Client: How can a binder cover greasy helical side chains while also satisfying nearby acidic groups and exposed backbone? That is the problem posed by this site on YALI0E05511p, from Yarrowia lipolytica.

The target: MNTITVASDEYREYASITTRHPYNLILNLILRYLTPNPNPCYYLYNQPRPTYNASPLQITQITMPVLKVVAKISDQFPCLTDVLYVQNITGTISSQDPKYPFEAVITSGHDVIRTTKSGQTAILDAVLVGHLKDSDKKFLMKYSGHLNFSPELVEVLTGKKTEHGPPGNVKSFGTIELDEEAKDDKESWVVGQTMVGNGRFFRDGEDLFVEYLTEFM

The starting minibinder, of 93 residues: ESKKEKRKMRLVVALLNIALKQLRALIEAYENGEAELEEVEEKIKMFEKALESNKKKYPFEPWDKRQLEKQFEEVKELFKKAIKRRKEREEKR

A model of the two together, with the target as the first chain:
Amino acid sequence: MNTITVASDEYREYASITTRHPYNLILNLILRYLTPNPNPCYYLYNQPRPTYNASPLQITQITMPVLKVVAKISDQFPCLTDVLYVQNITGTISSQDPKYPFEAVITSGHDVIRTTKSGQTAILDAVLVGHLKDSDKKFLMKYSGHLNFSPELVEVLTGKKTEHGPPGNVKSFGTIELDEEAKDDKESWVVGQTMVGNGRFFRDGEDLFVEYLTEFM
Amino acid sequence: ESKKEKRKMRLVVALLNIALKQLRALIEAYENGEAELEEVEEKIKMFEKALESNKKKYPFEPWDKRQLEKQFEEVKELFKKAIKRRKEREEKR
């Protein structure tokens, strides 16, 4: 916020100024990670410890998640200047509520992640495939999403942290399809609904993961 | 030989690409009077150092190397134009 030209003469709308503050911080974190002998002066002195109690009302957890999707996304490949292709995604899907049974293994998948013009966000376009644990019947999950870069996310991506705070940096919207033979199975409740995921990133050793807590509409 | 090193190289390329987009946004902020010249100059110098050191450290794919270099030259030209345009607006006041 202190990078604005307020001293020159004019007030500016704080909402627009706030969006520019993350630019400088995120860029600085990336460049310091990439620089072999960084300046020992850290901007950690400038990390505020204000209580961000003000107005979390809109982003609070308002529903109970039904599924937890955990996906290994370590295998990343830059394929265009603004596109990162995540390949060979594996992982698990598990129910968080016994009224909605669903246990599955993600055996393959990809995500086409496109950084937007501002460089502050990215658009996700993903397909995950695999099978139910008990019956070996197949599923196909397709989702799109929106990722917000944040200082904490960058620290997880670069390995400075193993996880970041509560879900919210990435949101996903999509569907799950099941094998035709599973249409009457206990897992069939997933079909025909829109899933909405709130995600966070974490590392286990050098492996990078995303965890979505998902709900259905 | 290390899959670990290839993944690190790919992460570095991805981060450099993201940084280039953030530099463009910072230059736009500068042109609009929302950032200062010294701030942009500092980040450009940091990016140049990061790009050069990592080009030496990692065997970037030829396309990635060419695109990173091309994009950085475009960023430097964009900054030169932004300086000129901001100076001209301020002189008309």

Consultant: It takes a mixture of nonpolar packing and well-placed polar groups. All structures and outcomes here are computed predictions, not assay measurements. Each variant is compared with the template, meaning the best design so far.

Client: In the binder's first helix, Ala25 rests against target Tyr23. What does A25Y do?

Consultant: Predicted affinity is about the same. The tyrosine keeps that contact and reaches target Ser118, apparently to little benefit. The template stays.

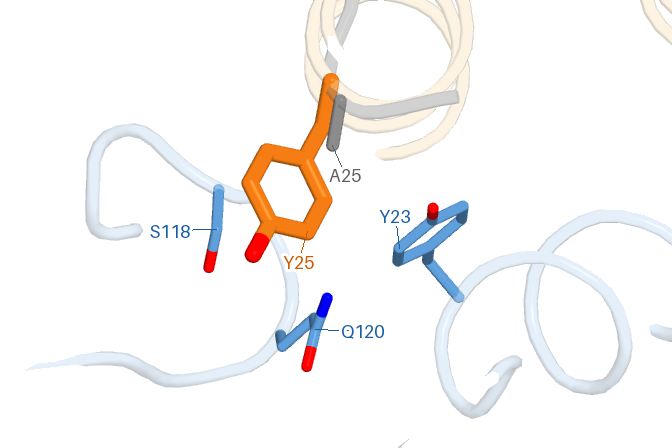
A25Y beside target Tyr23, Ser118 and Gln120, with the old side chain gray, the new one orange and target residues blue. These views use one predicted model apiece and draw its polar contacts as dashes; some don't hold up in repeat predictions, and the text doesn't count them.

Client: And F47Y, in the second helix, where phenylalanine meets target Leu31?

Consultant: It draws level in the prediction and is not kept. Tyrosine also meets Leu31, so the shared ring probably matters more than the hydroxyl.

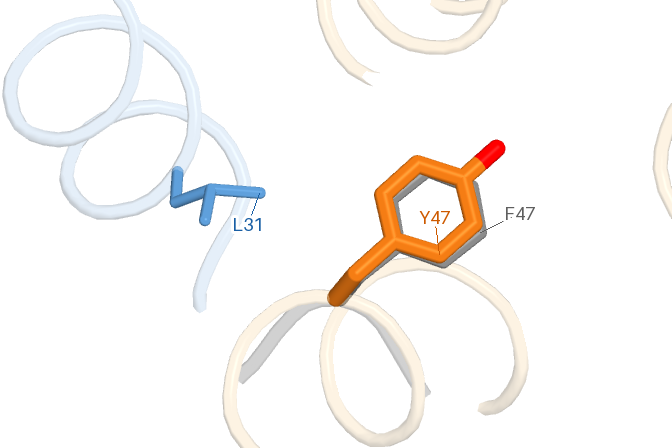
F47Y with target Leu31.

Client: Binder Gln22 touches target Ile26 and Leu27 and hydrogen-bonds to the Gly119 backbone. Gln67, in the binder's third helix, touches target Thr81. What about Q22L/Q67S?

Consultant: The modelled interaction gets weaker, and no reliable binding arrangement emerges. Leucine's side chain cannot hydrogen-bond and serine has less reach, so either replacement could be responsible.

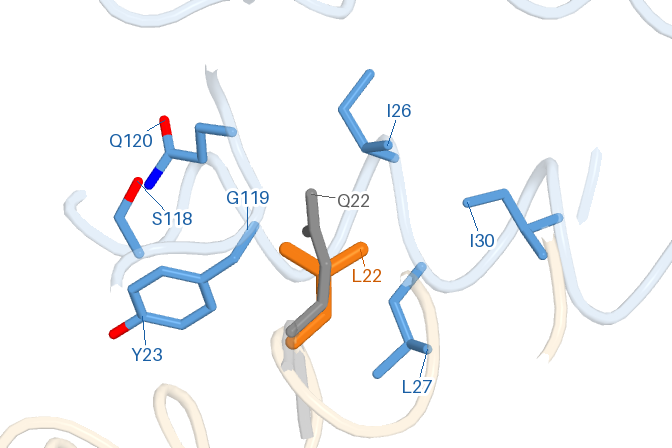
Q22L among target Tyr23, Ile26, Leu27 and Gly119.

Client: Gly33, in a binder loop, has no lasting target contact. How does G33M fare?

Consultant: The prediction hardly moves, so glycine stays. A hydrogen bond to target Arg20 appears, but it uses the binder's backbone and shows no particular need for methionine.

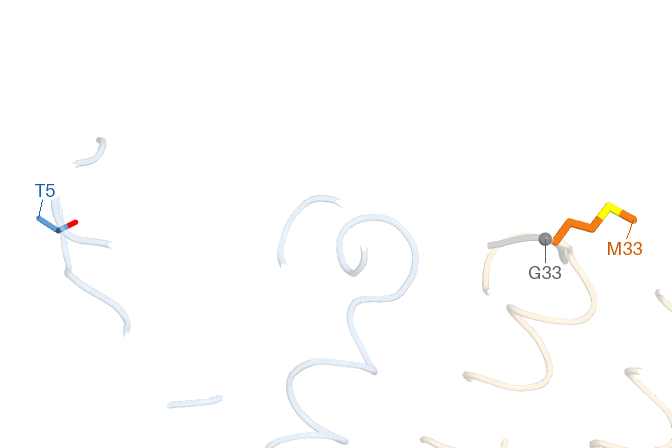
G33M near target Thr5.

Client: Arg10, in the binder's first helix, forms a salt bridge with target Asp75 and lies against Phe77 and Pro78. What happens with R10L?

Consultant: It comes out behind in the prediction, and its placement on the target is uncertain. Arginine offers a nonpolar stem and a charged, hydrogen-bonding tip. Leucine can imitate only the stem, which is probably insufficient beside this acidic strand.

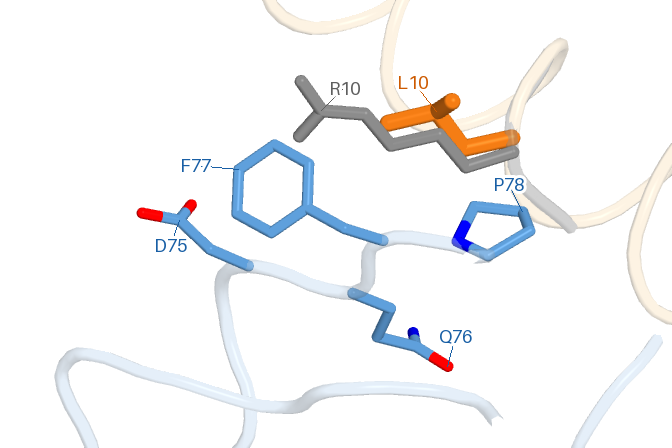
R10L with target Asp75, Gln76, Phe77 and Pro78.

Client: What of E34M, at a binder loop glutamate with no steady partner on the target?

Consultant: Predicted affinity is essentially unchanged. Methionine finds no steady partner either, which may explain the indifference.

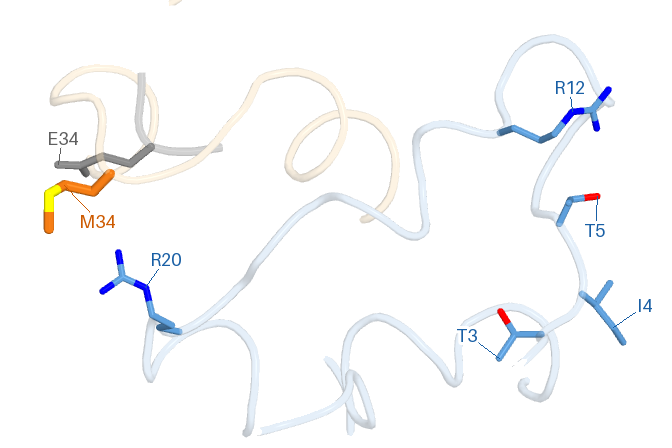
E34M near target Thr3, Ile4, Thr5, Arg12 and Arg20.

Client: Its loop neighbor Ala35 also lacks a persistent contact. What does A35M give?

Consultant: A tie in the prediction. Methionine only grazes target His21 and Asn24, presumably burying too little surface to matter. The starting design remains the template.

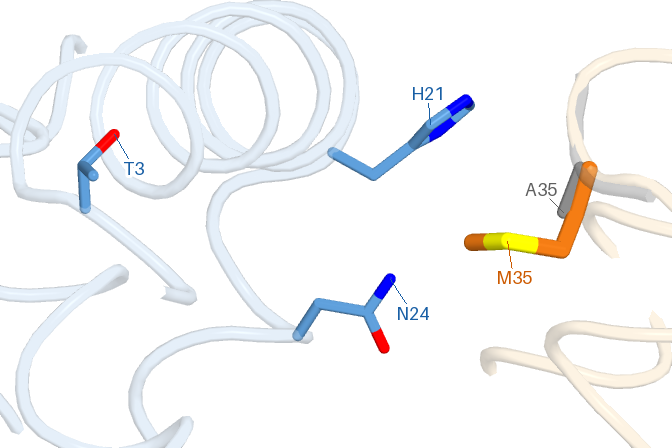
A35M near target Thr3, His21 and Asn24.

Client: Binder Ala14, in the first helix, just brushes target Leu84. Lys43, in the second, hydrogen-bonds to target Asn24 and touches Leu27 and Asn28. What about A14N/K43L?

Consultant: The modelled interaction holds steady, and the pair is not kept. Asn14 settles against Leu84, while Leu43 touches Asn24 and Leu27 without the hydrogen bond. Both replacements may be neutral, or they may offset each other.

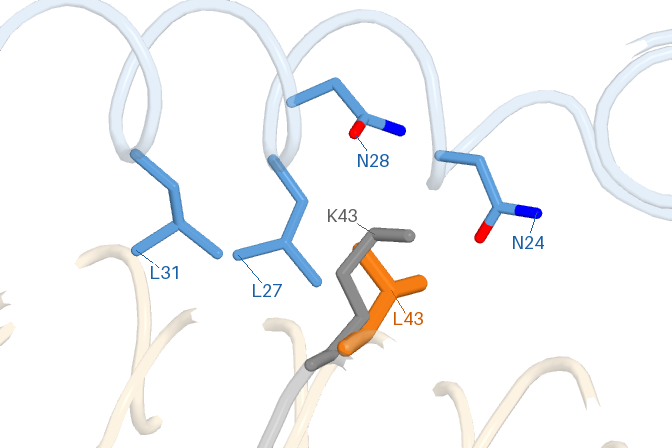
K43L with target Asn24, Leu27, Asn28 and Leu31.

Client: Take Gln22 again, bonded to the target's Gly119 backbone, and Lys43, bonded to its Asn24. How does Q22W/K43N do?

Consultant: This variant comes out ahead in the prediction and becomes the template. Trp22 retains the Gly119 bond and spreads across target Tyr23, Ile26, Leu27 and Gln120. Asn43 preserves the Asn24 bond and the Leu27 contact. Tryptophan's broad ring, with its NH donor, plausibly suits a greasy patch bordered by backbone, but the credit belongs to the pair.

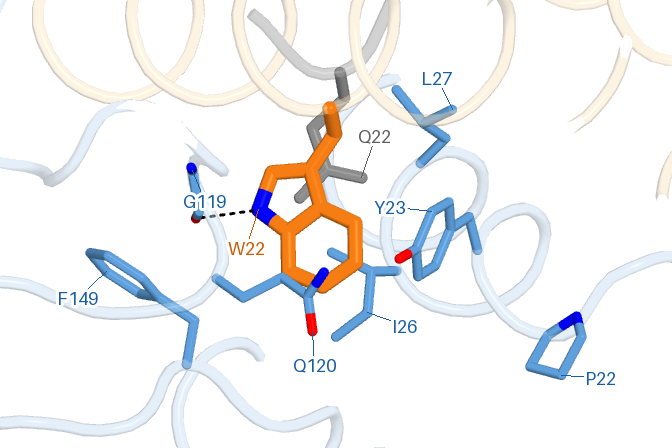
Q22W among target Tyr23, Ile26, Leu27, Gly119, Gln120 and Phe149.

Client: In the binder's first helix, Leu15 sits against target Tyr33 and Leu34, and Asn17 against Thr81. What is the result of L15A/N17S?

Consultant: Predicted affinity is far lower, and the binder has no dependable placement. Alanine would leave much of that hydrophobic patch uncovered, though shortening Asn17 may contribute too.

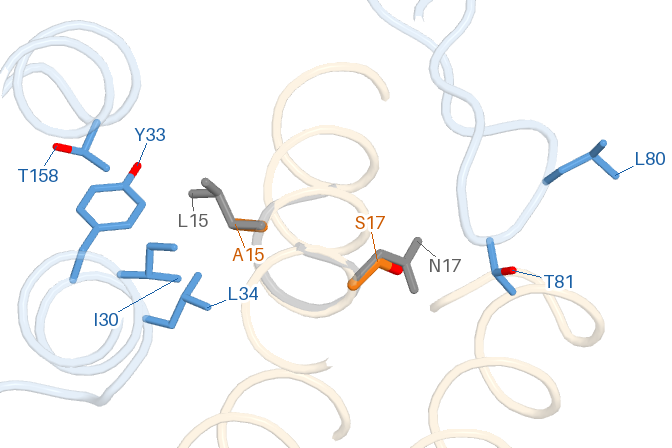
L15A/N17S laid onto the template's pose, with target Ile30, Tyr33, Leu34, Leu80 and Thr81.

Client: Binder Ala14 makes only glancing contact with target Pro78 and Leu84. What does A14I do?

Consultant: The modelled interaction gets stronger, and Ile14 joins the template. It packs against target Gln76, Pro78 and Leu84, probably filling space that alanine leaves open. Asparagine also reached Leu84 in a paired variant with no net gain, hinting that nonpolar bulk matters. Binder Trp22 loses its Gly119 bond here, so that particular bond seems dispensable.

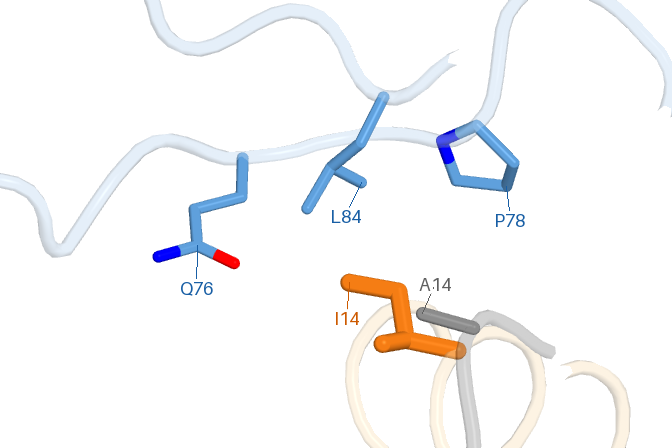
A14I with target Gln76, Pro78 and Leu84.

Client: At opposite ends of the binder's first helix, Lys4 forms a salt bridge with target Glu206 and Ala29 touches target His21. What about K4Y/A29V?

Consultant: Neither ahead nor behind in the prediction, so it is set aside. Tyr4 touches Glu206 without the charge pairing. Val29 adds target Tyr23, while binder Leu26 loses His21 and Tyr23, so contacts may simply be changing hands.

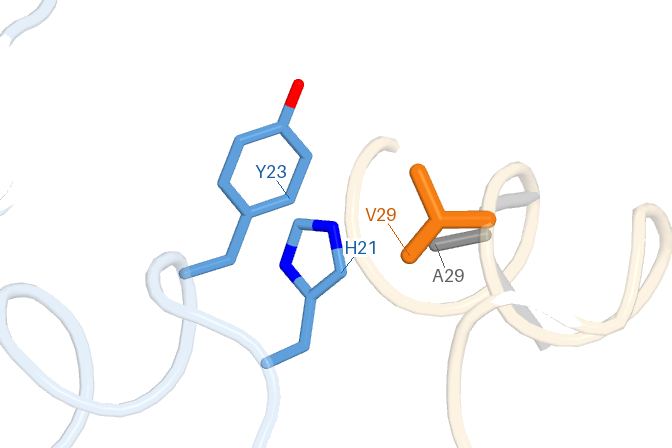
A29V with target His21 and Tyr23.

Client: Lys21, in the same helix, forms a salt bridge with target Asp82 and touches Thr115 and Gly119. And K21R?

Consultant: Predicted affinity is higher, and the template takes Arg21. Its partners are the same, so its contacts alone do not explain the gain. Arginine's flat, charged tip may pair better with the carboxylate. Elsewhere, binder Leu15 reaches target Leu157, and Trp22 hydrogen-bonds to the target's Phe149 backbone.

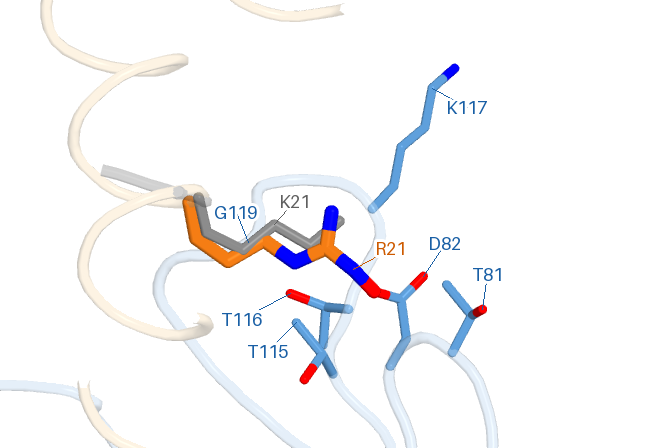
K21R with target Asp82, Thr115 and Gly119.

Client: Binder Arg10 now hydrogen-bonds to the target's Gln76 backbone beside Phe77 and Pro78. Trp22 covers target Tyr23, Ile26, Leu27, Gln120 and Phe149, with that backbone bond. How does R10Y/W22L fare?

Consultant: It falls behind in the prediction and is dropped. Tyr10 keeps Phe77 and Pro78, while Leu22 touches Ile26, Leu27 and Gly119. Both backbone bonds disappear, and leucine covers less surface than tryptophan. This echoes the earlier leucine variants at both positions, although the blame cannot be divided here.

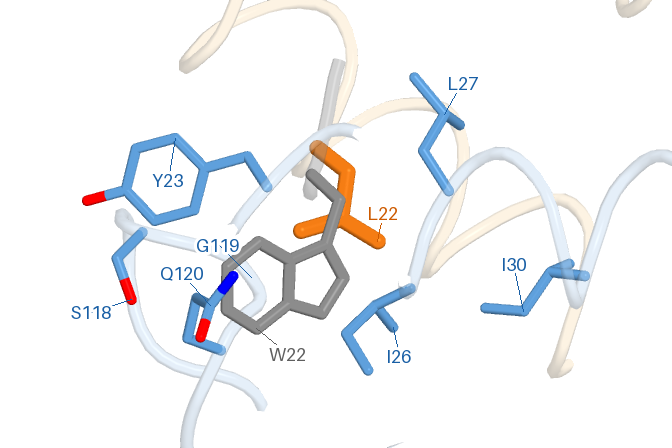
W22L among target Tyr23, Ile26, Leu27, Gly119 and Gln120.

Client: Binder Leu15 nestles among target Ile30, Tyr33, Leu34, Leu157 and Thr158, and Met46, in the second helix, touches target Leu31. What about L15M/M46L?

Consultant: The modelled interaction gets much weaker. Leu46 still meets Leu31, and Met15 keeps its neighbors except Leu157. The binder also loses Arg7's salt bridge to target Asp207 and Trp22's bond to Phe149. Leucine's branched shape at position 15 may seat the whole helix better, but neither replacement is examined alone.

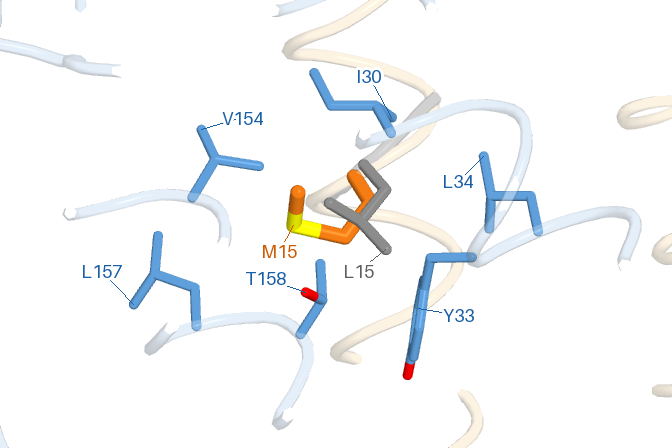
L15M among target Ile30, Tyr33, Leu34, Leu157 and Thr158.

Client: Which design is best overall?

Consultant: The one carrying A14I/K21R/Q22W/K43N. It comes out far ahead of the start in the prediction, with a confidently modelled interface.

Its sequence: ESKKEKRKMRLVVILLNIALRWLRALIEAYENGEAELEEVEENIKMFEKALESNKKKYPFEPWDKRQLEKQFEEVKELFKKAIKRRKEREEKR

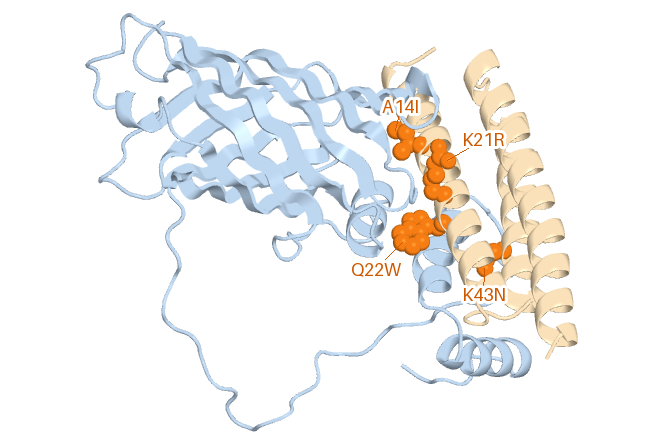
The final complex, with the target pale blue, the binder pale orange and side chains that differ from the start as orange spheres.

Client: So what does this target want from a binder?

Consultant: The predictions favor a first helix that combines fitted hydrophobic side chains with polar anchors. Binder Ile14 fills space by target Pro78 and Leu84, Leu15 covers the patch around Ile30 and Leu34, and Trp22 offers a broad ring and a hydrogen-bond donor near Tyr23 and Phe149. Arginine is favored at binder position 10, along the target's Gln76 backbone, and at 21, facing Asp82. Binder Arg7 pairs with target Asp75 and Asp207, though it is never varied. The second helix adds Asn43 against target Asn24 and nonpolar cover for Leu31.

The predictions argue against leucine at binder position 10. On evidence from paired replacements only, they also discourage tyrosine there, leucine at 22, and alanine or methionine at 15. Extra bulk at 25, or methionine in the loop at 33 to 35, brings no predicted benefit.